# Mutating a nanobody against an EVE domain-containing protein

Our target was an EVE domain-containing protein: MAYWLMKSEPEAYSWEQLVKDGSTEWDGVRNNAARLHLKAMVPGDQALFYHSGDARAVVGIMEISRGPQADGADGQWVSVQVKPVAPLAKPVTLKEMKAEPRLAEMQMIRQSRLSVSPVTDAEWAVLTGLAKG

Our starting nanobody, numbered sequentially along the chain, was: QVQLQESGGGLVQPGGSLRLSCAASGFTLSNYINYWVRQAPEKGLEWVSTIRYDDSDIYYKDSVKGRFTVSRDNAKNTLYLQMNSLKPEDAAQYYCAALGIYSDPPTEYRGQGTQVTVSS

All structures and binding effects here were computed rather than measured, each outcome being a judgment on a predicted interface.

## 1. Arg52Tyr

We began with Arg52Tyr, and what we got was a large decline in predicted binding. This CDR2 arginine had formed a salt bridge with the target's Asp45, hydrogen-bonded to its Ala40 backbone and rested against its Val42. With tyrosine, no reliable binding arrangement emerged, plausibly because a neutral ring could not replace that long, charged side chain.

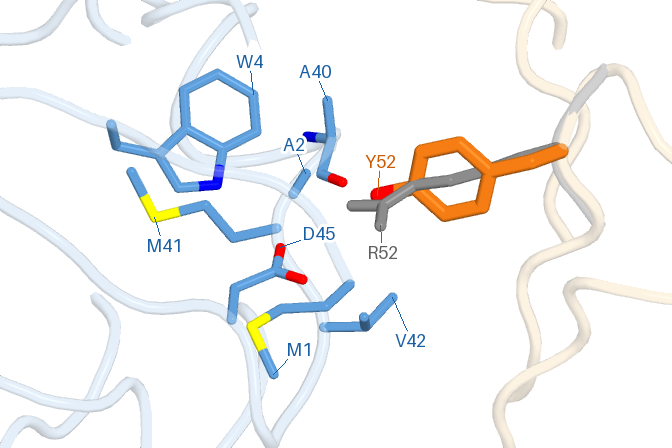
Arg52Tyr is overlaid on the earlier pose, with the old side chain gray, the new one orange and target residues, including Ala40, Val42 and Asp45, blue. Here and below, any dashes link polar atoms that lie close in one sampled model; only those that persist from model to model count as bonds in the text.

## 2. Asp104Glu

The modelled interaction of the Asp104Glu variant gained strength over the starting design. In CDR3, aspartate had only hydrogen-bonded to target Gln111. Glutamate kept that bond, packed against the same residue and added a salt bridge to target Arg110, presumably thanks to its extra methylene. Although binder Arg52 lost its packing with target Val42, this became the best design so far.

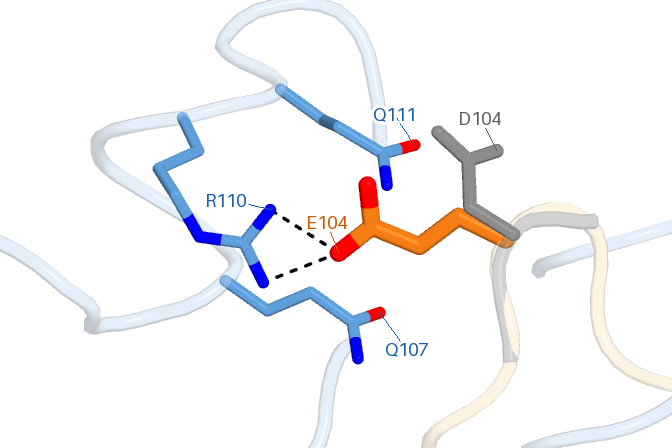
Asp104Glu is shown with target Gln107, Arg110 and Gln111.

## 3. Tyr102Lys/Glu104Thr

A quick look at Tyr102Lys/Glu104Thr: this CDR3 pair seemed to hurt predicted binding. Lysine gave up the tyrosine's contact with target Pro118. Threonine still touched target Gln111 but lost the hydrogen bond and the salt bridge. Binder Ile101 gained contact with target Ala40, apparently too little to compensate. Either mutation could have been responsible.

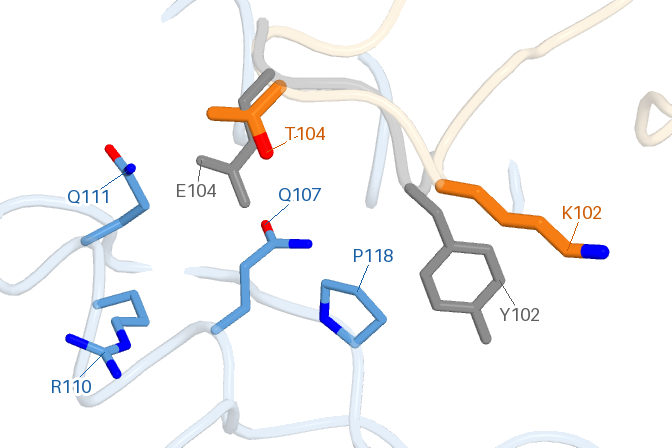
Tyr102Lys/Glu104Thr appears with target Arg110, Gln111 and Pro118.

## 4. Ile101Val

For the binder carrying Ile101Val, computed association was strongly disfavored relative to the best design so far. This CDR3 isoleucine had lain against target Trp4 and His37, with a backbone hydrogen bond to target Gln107. Valine's packing and backbone bond involved only His37. One carbon shorter, it probably could not reach the tryptophan.

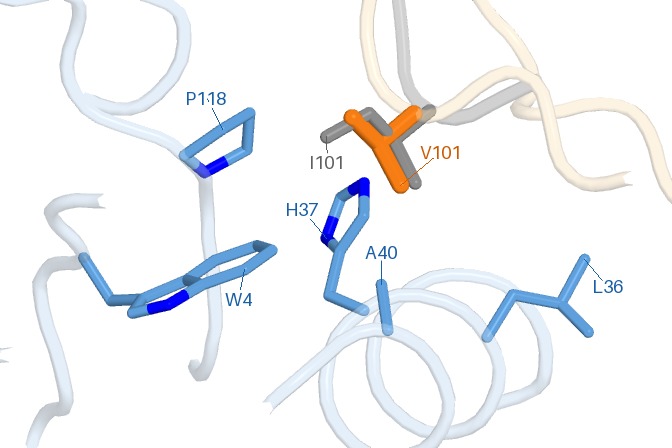
Ile101Val is shown beside target Trp4 and His37.

## 5. Arg52His

Arg52His brought a steep fall in expected binding. The complex could no longer be modelled with confidence. Histidine, short and mostly uncharged, was likely a poor substitute for the CDR2 arginine's links to target Asp45 and Ala40.

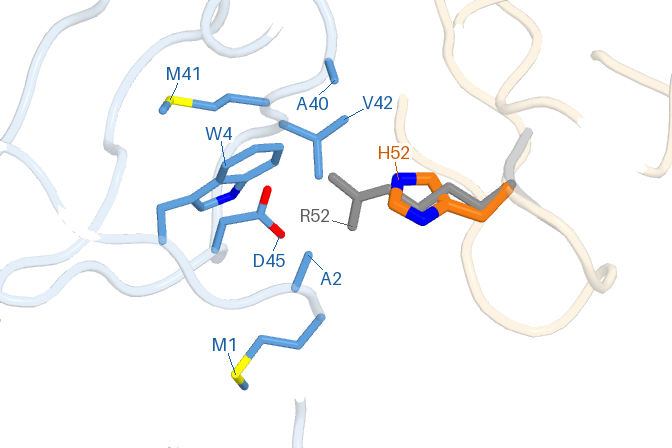
Arg52His is overlaid on the earlier pose near target Ala40 and Asp45.

## 6. Tyr59Gln/Pro106Phe

The predicted interaction of Tyr59Gln/Pro106Phe lost a great deal of strength. Tyr59, in CDR2, had touched target Val42 and hydrogen-bonded to the target's Met1 backbone. Pro106, in CDR3, had nestled against the target's helical Ala33, Leu36 and His37. The variant's placement was uncertain, and we could not separate the loss of one aromatic ring from possible crowding by another.

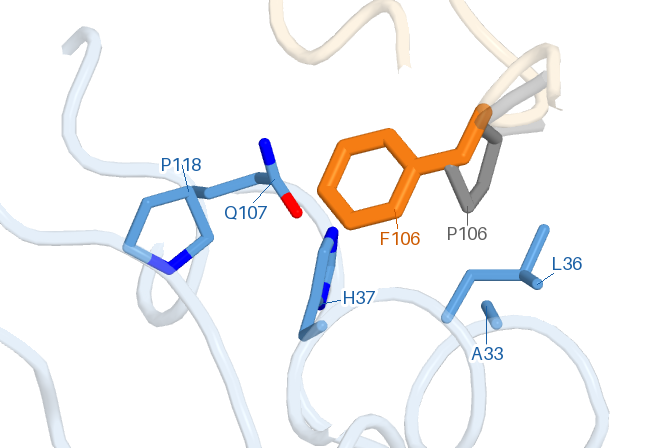
Pro106Phe is overlaid on the earlier pose by target Ala33, Leu36 and His37.

## 7. Leu99Trp

Briefly, Leu99Trp: it seemed to hurt modelled binding badly. The CDR3 leucine had fitted against target Leu36, Lys39 and Ala40. Tryptophan yielded no convincing complex, which suggested too much bulk for this helical surface.

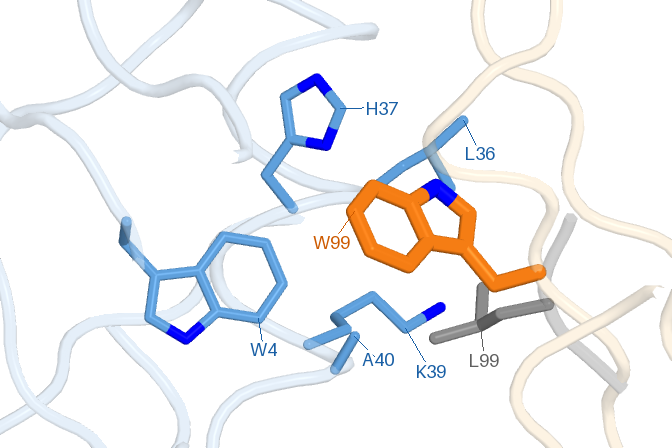
Leu99Trp appears with target Leu36, Lys39 and Ala40.

## 8. Arg52Trp

With Arg52Trp, predicted association was heavily disfavored. The nanobody found no dependable position on the target. A larger ring in CDR2 apparently could not make up for arginine's polar bonds to target Asp45 and Ala40.

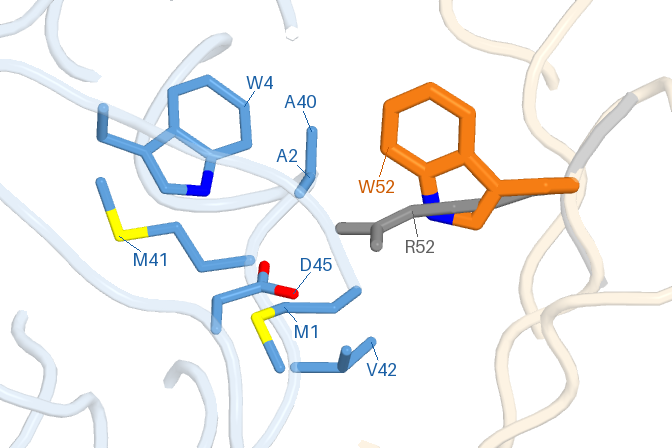
Arg52Trp is overlaid on the earlier pose beside target Ala40, Val42 and Asp45.

## 9. Leu99Asp

In came Leu99Asp, and the result was a large drop in computed binding. Aspartate only grazed the leucine's former partners, target Leu36, Lys39 and Ala40. Binder Tyr35 picked up contact with that lysine, while binder Glu104 lost its hydrogen bond to target Gln111. Even beside a positive charge, this CDR3 position seemed to call for hydrophobic packing.

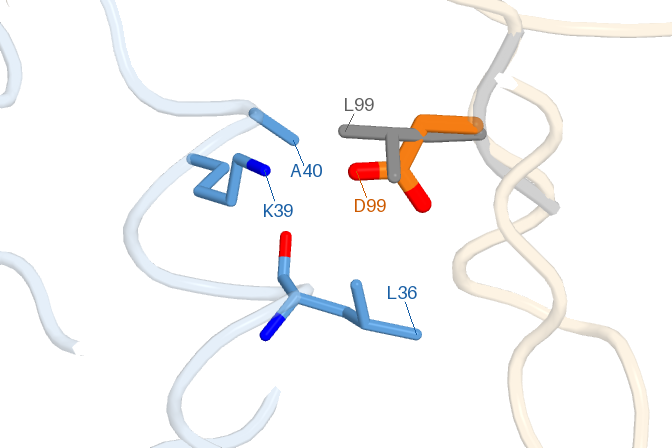
Leu99Asp is shown against target Leu36, Lys39 and Ala40.

## 10. Ile58Lys/Gly100Ser

The Ile58Lys/Gly100Ser variant gained predicted strength over the best design so far. Neither position, in CDR2 and CDR3 respectively, made lasting contact with the target before or after. Elsewhere, binder Tyr35 and Arg52 gained packing against target Lys39 and Val42, respectively. Binder Tyr59 lost its bond to target Met1, and binder Tyr102 left target Pro118. These exchanges did not clearly explain the gain, and both mutations were carried forward.

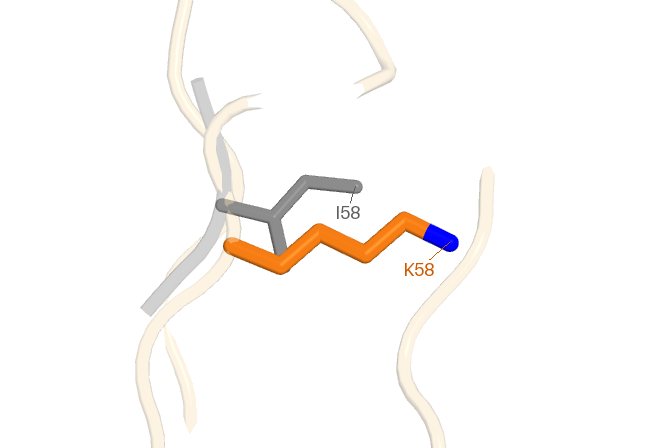
Ile58Lys is shown with no target residue near enough to draw.

## 11. Arg52Phe

A quick pass on Arg52Phe: it looked very damaging to predicted binding. No trustworthy complex was obtained. Phenylalanine might have suited target Val42, but it offered neither a charge for target Asp45 nor a hydrogen bond for the target's Ala40 backbone.

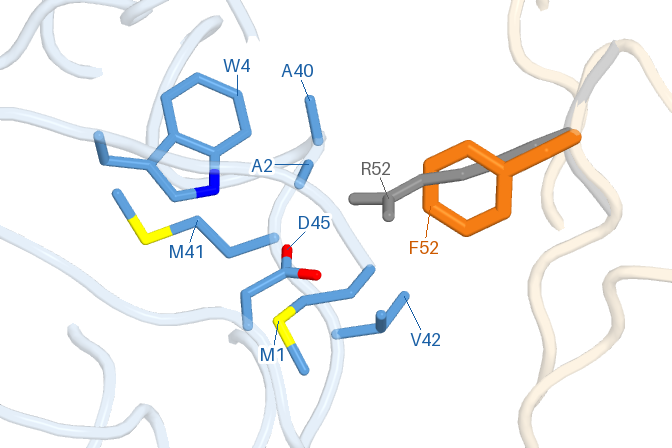
Arg52Phe is overlaid on the earlier pose with target Ala40, Val42 and Asp45.

## 12. Glu104Asp

For the binder carrying Glu104Asp, modelled association was disfavored relative to the best design so far. The shorter acid kept its hydrogen bond to target Gln111 but lost the salt bridge to target Arg110 and the packing against target Gln107. Binder Trp47, Tyr59 and Ile101 gained contacts, yet this reversal again suggested that reach mattered here.

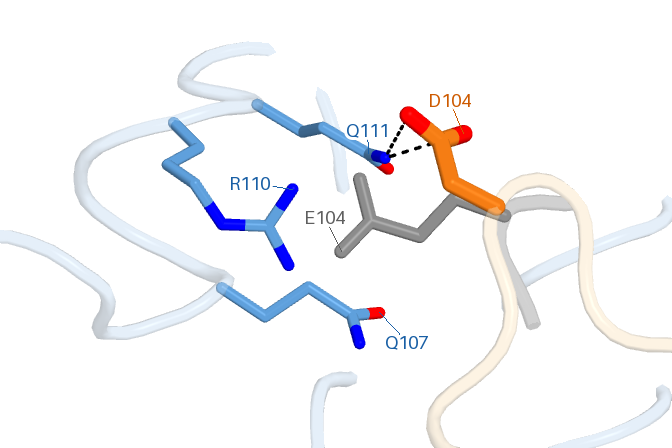
Glu104Asp appears with target Gln107, Arg110 and Gln111.

## 13. Leu99Trp

Leu99Trp returned on the updated design, and we got a sharp decline in expected binding. Where leucine had sat against target Leu36, Lys39 and Ala40, tryptophan once more left the docking unresolved, probably because of its size.

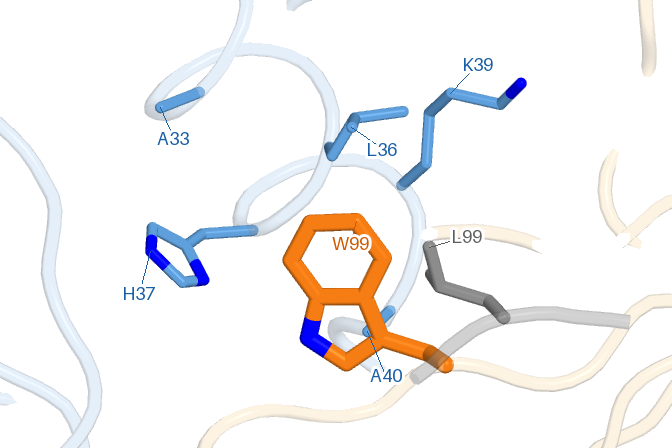
Leu99Trp is shown near target Leu36, His37, Lys39 and Ala40.

## 14. Ile33Asp/Tyr59Met

The computed interaction of Ile33Asp/Tyr59Met was far weaker than that of the best design so far. Ile33, in CDR1, had just brushed target Ala40, while binder Tyr59 had leaned on target Val42. The variant could not be placed reliably. A new charge near a nonpolar patch, the missing ring, or both might have been the cause.

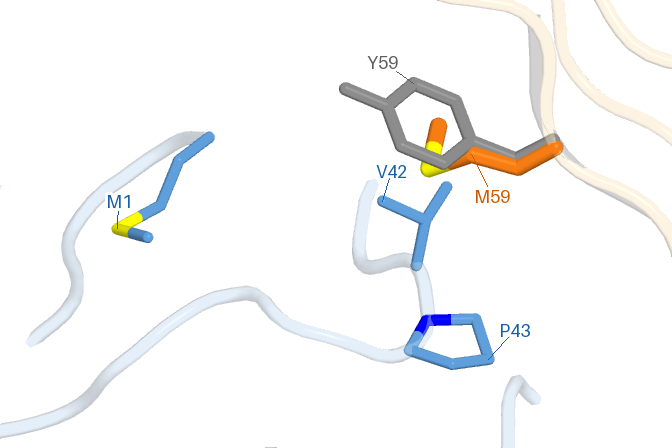
Tyr59Met is overlaid on the earlier pose near target Met1, Val42 and Pro43.

## 15. Arg52Lys/Glu104Asp

Next, Arg52Lys/Glu104Asp: it seemed to hurt predicted binding severely. Lysine only skimmed target Ala2, Val42 and Asp45, without arginine's bonds, and the new aspartate held no stable contact. Binder Tyr59 regained its bond to target Met1, while binder Ile101 lost its bond to target Gln107. Glu104Asp alone had cost less, suggesting that positive charge was not enough at position 52.

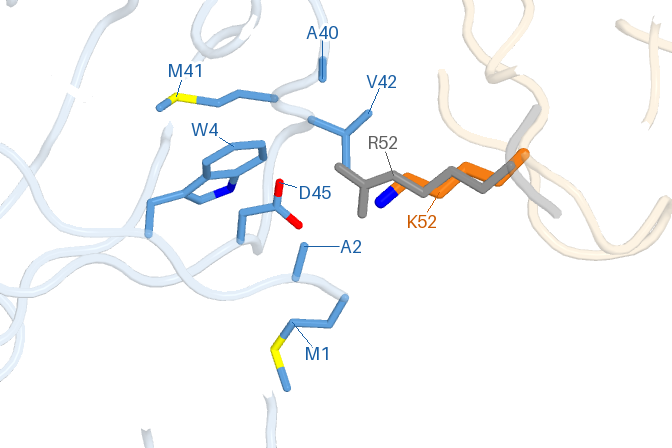
Arg52Lys appears with target Ala2, Ala40, Val42 and Asp45.

## 16. Pro106Asn

With Pro106Asn, modelled association was strongly disfavored. No well-defined complex remained. Proline's compact ring had met target Ala33, Leu36 and His37, so a polar, more flexible asparagine may have cost both packing and CDR3 shape.

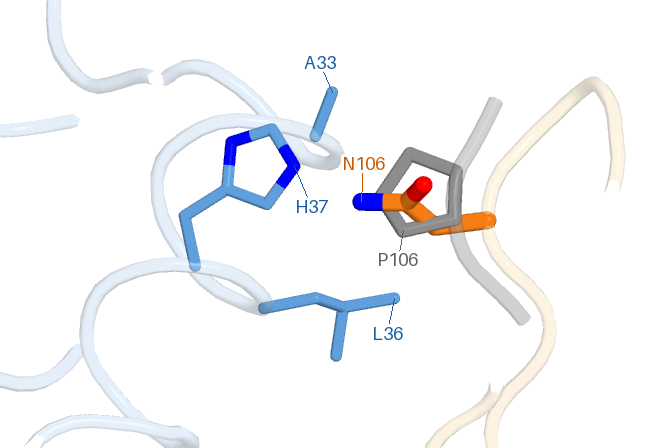
Pro106Asn is overlaid on the earlier pose beside target Ala33, Leu36 and His37.

## 17. Tyr102Ser

Tyr102Ser went in, and what we got was an improvement in predicted binding. In this background, neither tyrosine nor serine at this CDR3 position consistently touched the target, and binder Ile101 lost its backbone hydrogen bond to target Gln107. The contacts left the gain unexplained, but the mutation was kept.

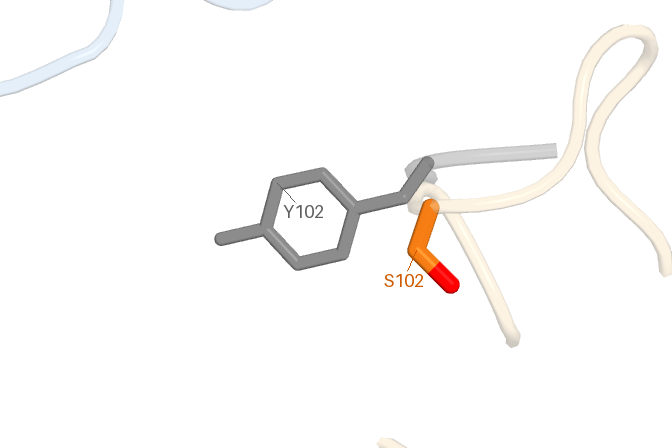
Tyr102Ser is shown with no target residue within drawing range.

## What the predictions favored

The best design overall carried Ile58Lys/Gly100Ser/Tyr102Ser/Asp104Glu and was predicted to bind far better than the start. Its sequence was: QVQLQESGGGLVQPGGSLRLSCAASGFTLSNYINYWVRQAPEKGLEWVSTIRYDDSDKYYKDSVKGRFTVSRDNAKNTLYLQMNSLKPEDAAQYYCAALSISSEPPTEYRGQGTQVTVSS

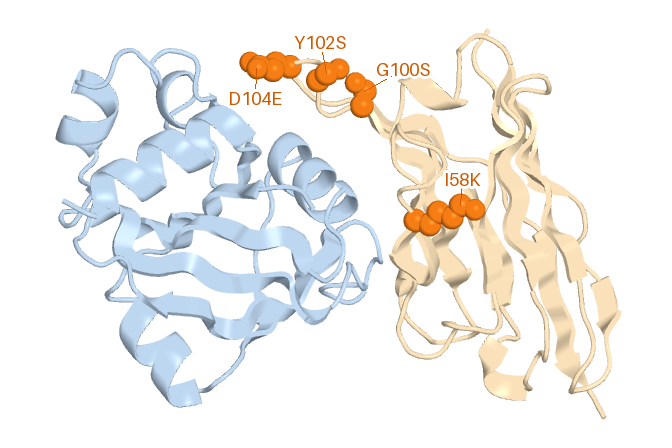
The final complex shows the target in pale blue and the binder in pale orange, with side chains that differ from the start as orange spheres.

So what did this target want? The predictions favored two long, charged binder side chains: Arg52 for target Asp45 and the Ala40 backbone, and Glu104 for target Arg110 and Gln111. They also favored moderately sized nonpolar residues in CDR3, with Leu99 and Pro106 on the target helix around Leu36, and Ile101 reaching target Trp4 and His37.

Other contacts supported the modelled interface but were never tested singly. Framework Leu45 and Trp47 made backbone hydrogen bonds with target Ala70 and Pro68, binder Thr50 and Tyr59 covered target Val42, and binder Tyr35 and Glu108 met target Lys39. Away from direct contact, the predictions preferred binder Ser102, and Lys58 together with Ser100.

They argued against replacing the binder's Arg52, shortening its Ile101 or Glu104, putting a bulky ring or an acid at position 99, and trading Pro106 for asparagine.